Student: An arginine in one of the target's loops has several antibody loops gathered around it. The target is a DKNYY domain-containing protein from Bacteroidales, possibly a single domain, and the binder is an antibody Fv.

Target: FTLLGRGYAKDNFRVFYKGQKIDGATASSFTLLGRGYAKDNFRVFYKGMKIENAASSSFVVLDNGYAKDTFNTYYKGRKI

Starting binder: VH: EVQLLESGGGLVQPGGSLRLTCATSGFTFSDAYMSWVRQAPGKGLEWVSSYDVDDDKAYYADSVKGRFTISRDNSKSTLSLHMNSLRAEDSALYFCAKIDETSERLGSFSSWGQGTLVTVSS VL: DIQMTQSPSTLSASVGDRVTITCRASQSVGYYLAWYQQKPGKAPKLLIYTVSKLESGVPSRFSGSGSGTEFTLTISSLQPDDFATYYCQHGLDFPATFGQGTKVEIK

In silico complex, binder last:
């Protein structure tokens, strides 16, 4: 059981945010991005909640609460 | 350009109180992670407190919990540290710093003020 | 809390020497590792972020490496401007603790 920081933790198989299991997260590739964001190889999460249709491979966190992938910009976990 | 300017340091007696202020410019203060870091004379850097804007939560070093309070005034873009029950070991240069929480910088202290000196002595 | 331990505490070196400073974390910090340079009477200056990335304006003689719990700062050929105190810091979570510092002094 490993604390990842910023409310995230994992074991070999499961990922948690503030004690709640994140369904569908892949523990082996799970990494923090900052500002409440995290990702695995397939999905992006904000504060433990999956962001629908976010592109994990290109997702980056920017200044001032923004994030982006190749196709979209996000603010505090929501596509804008 | 990011600018941070601390003020409010001075000489205070043990048990006294002091309010430090950090005036900021060059970034959106209301969305920024801000911190106080101190350095006692001849000693290393010690993290004191940070404000996490995403959780709206303050964090403190064990050495200052219950005595210090970090606060923000978004309308004036200022960070404050309210210090109570001051002790001799709180004597230090207090830096205001901005944390860069982007994917590029991963929680580094990207910008620092020049510090304000607090001396606690009888 | 994550403890950051630097070694050595003080290092004496000559201009032109290769200098290596080590930082160890009490648990993995991933890539959330930065290095700072501080000269007397000055604020710390961010030198390296994300383990190995040089901050703008930092000379290429500085490099960072490591992963997980073990990290190094290397100065390939020490210059007069490099005599300073160096700190590592993790940014993984709060408390965002610093190493105790390594003072690099002229021999």

Tutor: That is R35. Target residues take no prefix, H: and L: mark the binder's heavy and light chains, and numbering is sequential along each chain. The structures are computed, so every binding effect is a prediction rather than a measurement.

Student: If L:L92I were the only change, would binding remain the same?

Tutor: No, it is predicted to increase, making this the current lead. In CDR-L3, leucine touches L4 and G5 and makes a backbone hydrogen bond to R6. Isoleucine keeps only L4, while H:E101 gains a backbone bond to D63. These contacts don't clearly explain the gain.

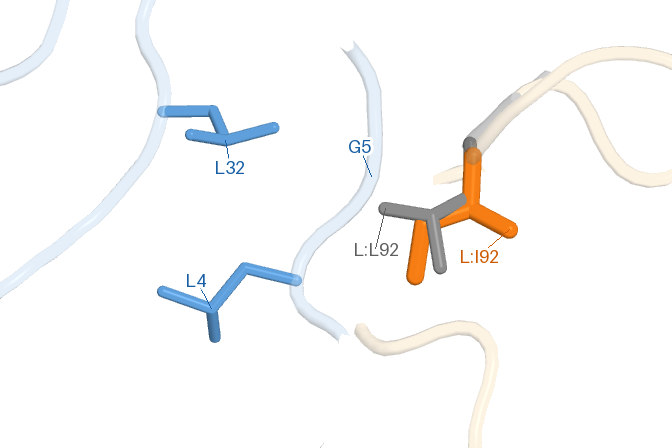
L:L92I near L4, G5 and L32, with the old side chain gray, the new one orange and target residues blue. Each close-up shows one of several predicted models, with close polar atoms joined by dashes; only those that persist from model to model count as bonds in the text.

Student: What is your verdict on H:S103D: a help, a hindrance, or neither?

Tutor: A predicted hindrance. This CDR-H3 serine hydrogen-bonds to the backbone of strand residues L33 and V61. Aspartate contacts L33 but loses V61, and L:D93 lets go of G5 and R6. A carboxylate probably substitutes poorly for a hydroxyl, which can donate a hydrogen bond.

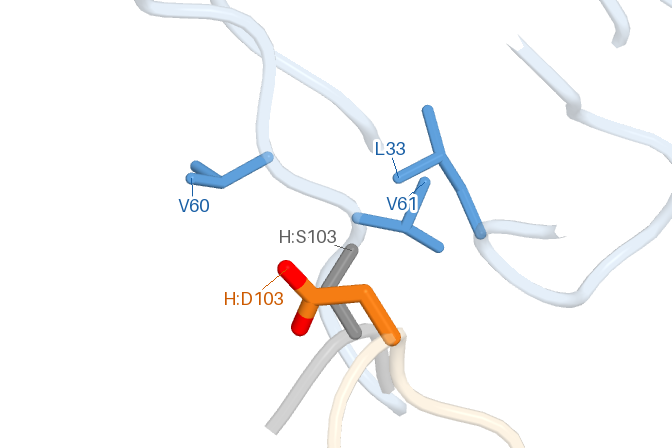
H:S103D beside L33, V60 and V61.

Student: Evaluate the effect of H:S103M on affinity.

Tutor: Predicted affinity decreases sharply. Methionine lies against L32, L33 and G34, but serine's hydrogen bonds are gone. Nonpolar contact apparently cannot replace them.

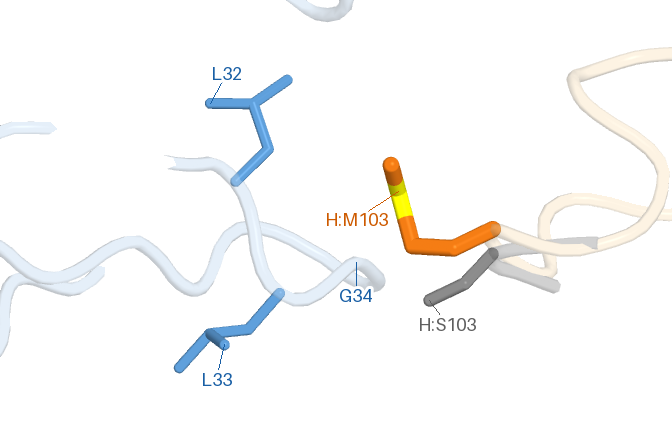
H:S103M near L32, L33 and G34, with the old binder laid onto the new pose.

Student: Does L:F94L improve binding, or is it a liability?

Tutor: It's a liability in the model. The CDR-L3 phenylalanine rests against R6, whereas leucine finds no lasting contact. A flat ring likely suits arginine's flat, charged end better.

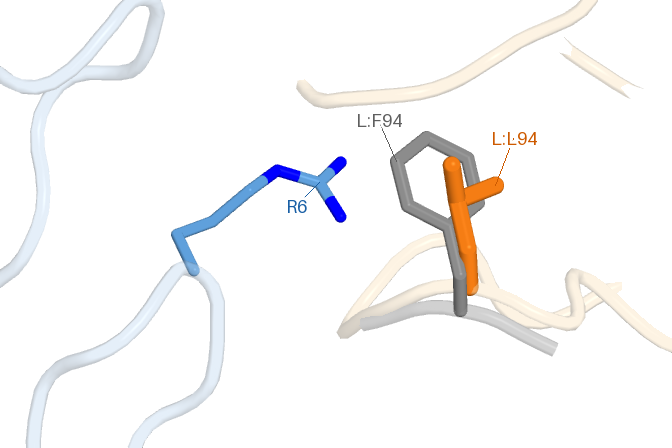
L:F94L beside R6.

Student: Should H:D54E be considered a gain-of-binding edit?

Tutor: Yes, it gains predicted binding and joins the current lead. In CDR-H2, aspartate forms a salt bridge with R35. Glutamate still touches R35 and keeps the backbone bond to K47, but pairs with K76 instead and hydrogen-bonds to Y46. Its extra carbon seems to bring those partners within reach.

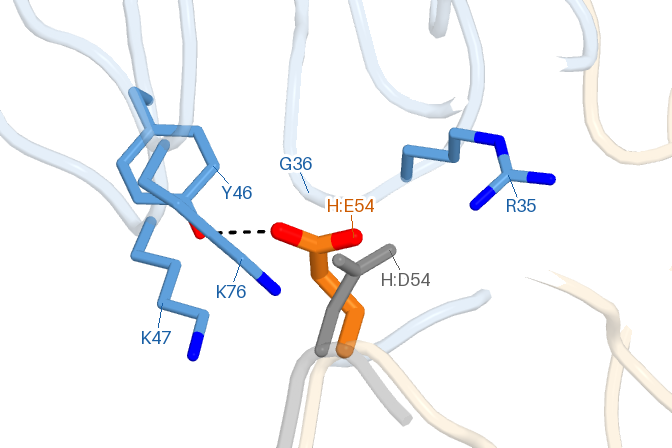
H:D54E among R35, Y46, K47 and K76.

Student: Does L:D93K weaken or strengthen binding?

Tutor: It is predicted to weaken it. Aspartate sits against G5, while lysine only grazes R6. A positive charge near that arginine may be unwelcome.

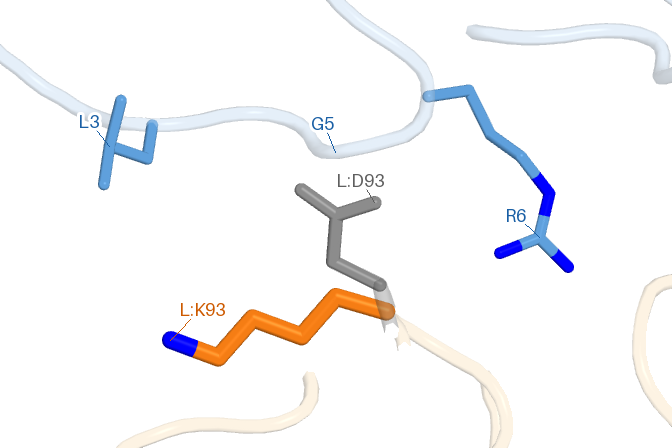
L:D93K near L3, G5 and R6.

Student: With H:D31Q, H:D55Y, H:S103L and H:G107D together, would binding remain the same?

Tutor: No, it is expected to fall steeply. In the current lead, H:D31 contacts R35, N64 and Y75, H:D55 pairs with K18 and K47, H:S103 bonds to the strands, and H:G107 skims R6. This candidate cannot be placed reliably on the target, and no single edit can be blamed.

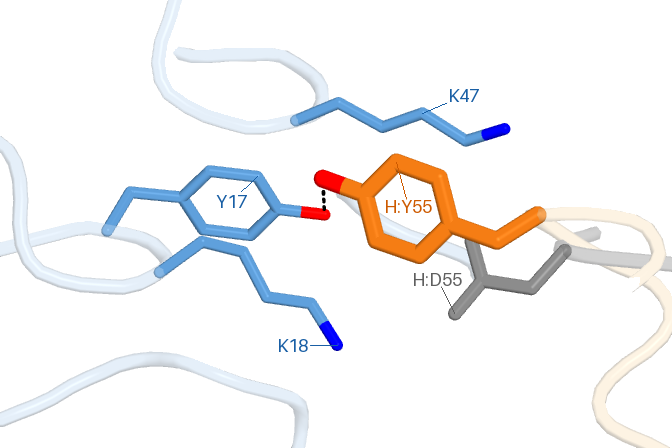
H:D55Y near Y17, K18 and K47.

Student: Is H:K98H a help, a hindrance, or neither?

Tutor: A major hindrance, by prediction. The CDR-H3 lysine forms a salt bridge with D63, and histidine holds no consistent contact. Shorter and mostly uncharged, it probably lacks both the reach and the attraction.

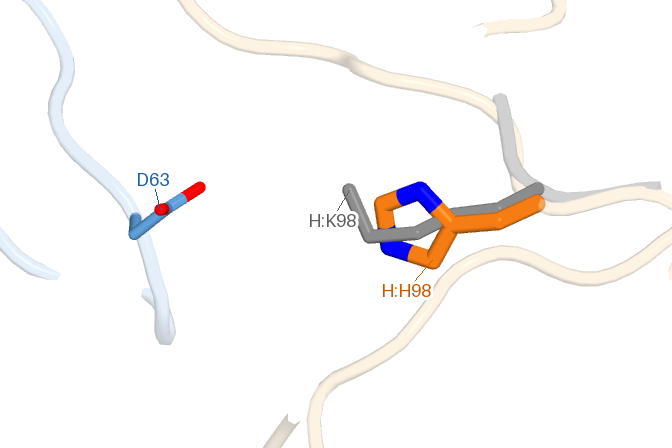
H:K98H beside D63.

Student: Evaluate the combined effect of H:Y33P, H:S103T, H:L106F and L:D93E.

Tutor: Computed affinity decreases greatly. Proline nearly loses the CDR-H1 tyrosine's contact with R35, and H:E101 loses its G34 contact and backbone bond to R35. Yet threonine still bonds to L33 and V61, phenylalanine adds R6 and G34 to leucine's L32 contact, and glutamate keeps G5 while bonding to R6's backbone. The losses around R35 may dominate, though the edits aren't separated here.

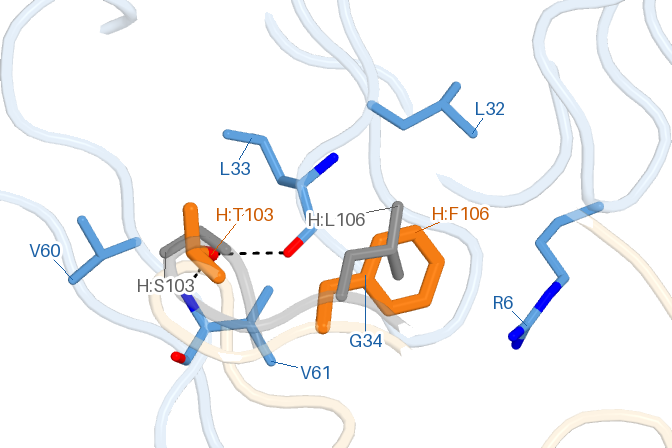
H:S103T and H:L106F near R6, L32, L33, G34, V60 and V61.

Student: Does H:E54Y improve binding, or is it a liability?

Tutor: It's a serious predicted liability. Tyrosine hydrogen-bonds to Y17 and touches R35, G36 and K47, but glutamate's links to Y46 and K76 disappear, as does the salt bridge from H:D55 to K47. This lysine-rich patch appears to prefer an acid.

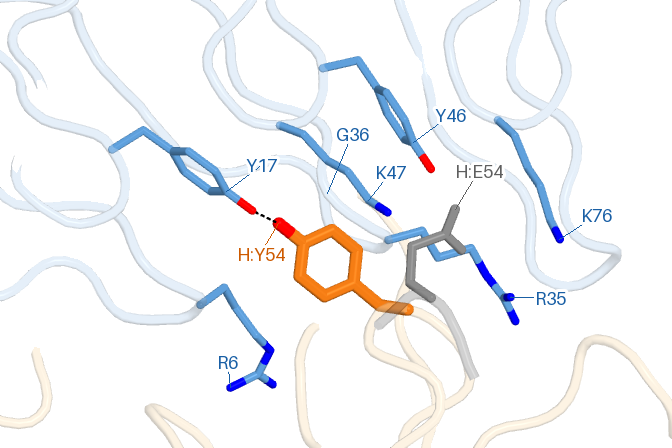
H:E54Y among Y17, R35, Y46, K47 and K76.

Student: Does a candidate with H:K98D, H:I99V, H:E101D and H:G107N gain binding?

Tutor: No, predicted binding drops heavily, and no trustworthy pose emerges. The edits reverse the charge facing D63, shorten the acid paired with R6, and alter two residues that only brush D63 and R6. Disrupted salt bridges are a plausible cause, but the new contacts are unknown.

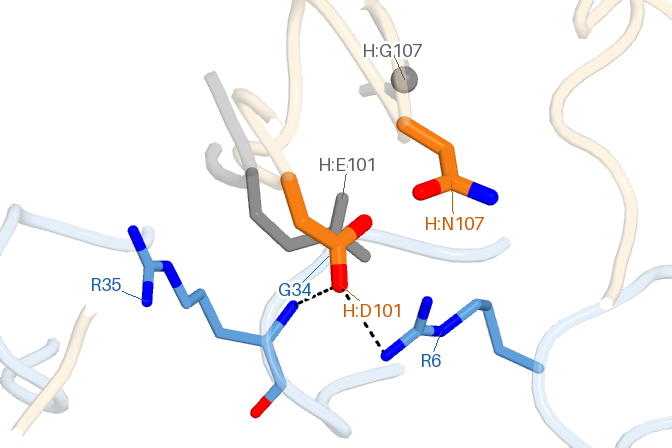
H:E101D and H:G107N near R6, G34 and R35.

Student: Does H:S103T alone weaken or strengthen binding?

Tutor: Neither; modelled binding is about steady, and the current lead keeps serine. Threonine preserves the bonds to L33 and V61, which suggests a small hydroxyl side chain is what matters. It also points to the other edits, or their combination, in the earlier candidate carrying this threonine.

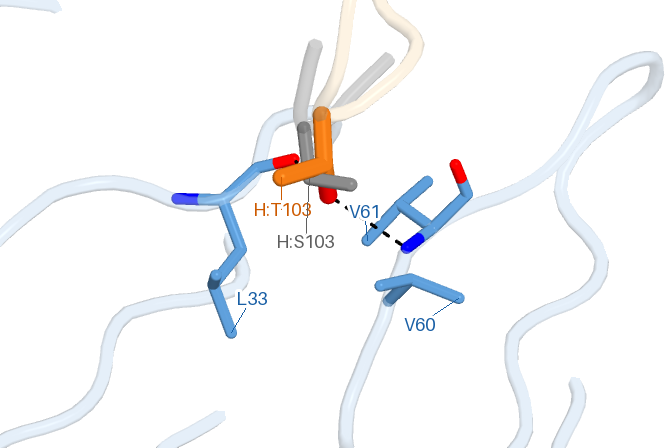
H:S103T beside L33, V60 and V61.

Student: Would binding stay the same with H:Y33R, H:K98I, H:L106I and H:G107R?

Tutor: No, a large decrease is predicted, with the binder's placement left uncertain. The edits remove D63's lysine partner, reshape the leucine against L32, and put arginines at positions that faced R35 and R6. Repulsion may contribute, but the individual effects are unresolved.

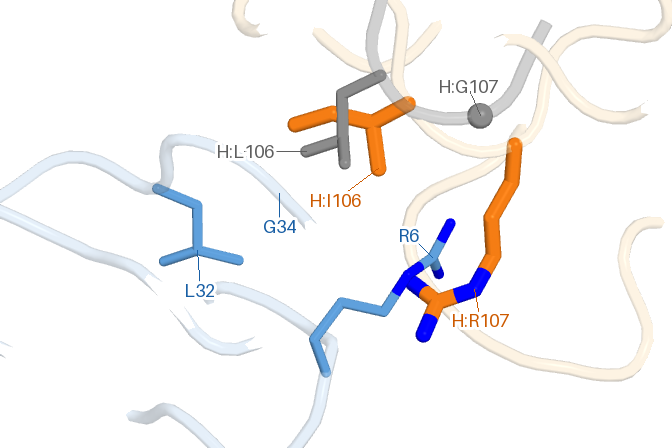
H:L106I and H:G107R near R6, L32 and G34, with the candidate laid onto the earlier design's pose.

Student: What is your verdict on H:E101T?

Tutor: A severe hindrance to predicted binding. Glutamate forms a salt bridge with R6, lies against G34 and R35, and makes a backbone bond to R35. With threonine, no dependable pose remains. Since this is a lone edit, the long acidic side chain looks like an anchor.

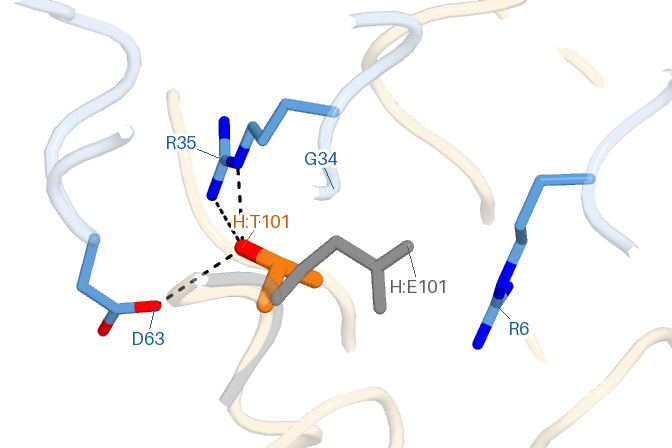
H:E101T near R6, G34, R35 and D63.

Student: Evaluate the effect of H:T102S, L:Y31K, L:I92P and L:D93V together.

Tutor: Predicted affinity increases, and this becomes the current lead. Serine keeps threonine's contacts with L62 and D63. The CDR-L1 lysine just reaches T31, where tyrosine had no stable contact. Proline trades L3 and L4 for L32 while keeping a backbone bond to R6, and valine touches L3 where aspartate touched G5. Elsewhere, H:E101's backbone bond moves from R35 to D63. A better fit against the strand leucines may help, but no edit earns the credit alone.

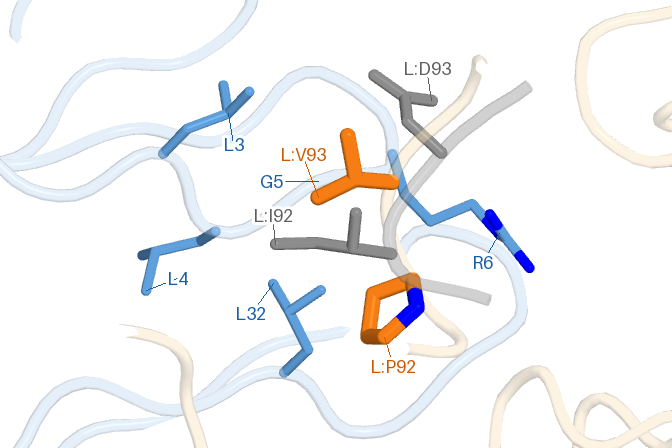
L:I92P and L:D93V near L3, L4, G5, R6 and L32.

Student: Which design is best overall?

Tutor: That last candidate, predicted to bind far better than the start, with a confidently modelled interface. It carries H:D54E, H:T102S, L:Y31K, L:L92P and L:D93V.

Final binder: VH: EVQLLESGGGLVQPGGSLRLTCATSGFTFSDAYMSWVRQAPGKGLEWVSSYDVEDDKAYYADSVKGRFTISRDNSKSTLSLHMNSLRAEDSALYFCAKIDESSERLGSFSSWGQGTLVTVSS VL: DIQMTQSPSTLSASVGDRVTITCRASQSVGKYLAWYQQKPGKAPKLLIYTVSKLESGVPSRFSGSGSGTEFTLTISSLQPDDFATYYCQHGPVFPATFGQGTKVEIK

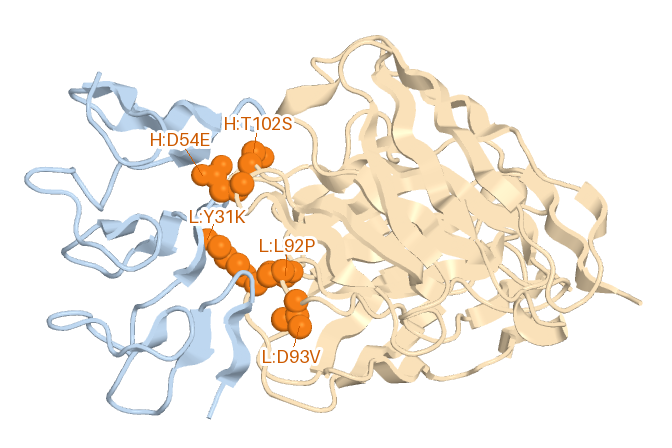
The whole final complex, with the target pale blue, the binder pale orange and side chains that differ from the start as orange spheres.

Student: What does this target want from a binder?

Tutor: The predictions favor complementary charges: glutamate at H:101 for R6, lysine at H:98 for D63, and glutamate at H:54 to reach K76 and Y46. They favor serine or threonine at H:103 to bond with the strand backbones, and an aromatic ring at L:94 against R6. Less certainly, because the evidence comes mostly from combined edits, they support keeping H:Y33 against R35 and H:D55 beside K18 and K47, with nonpolar residues at L:92 and L:93 facing the leucines. They disfavor replacing the charged anchors with neutral residues, putting an acid or a long nonpolar side chain at H:103, and placing lysine at L:93 near R6.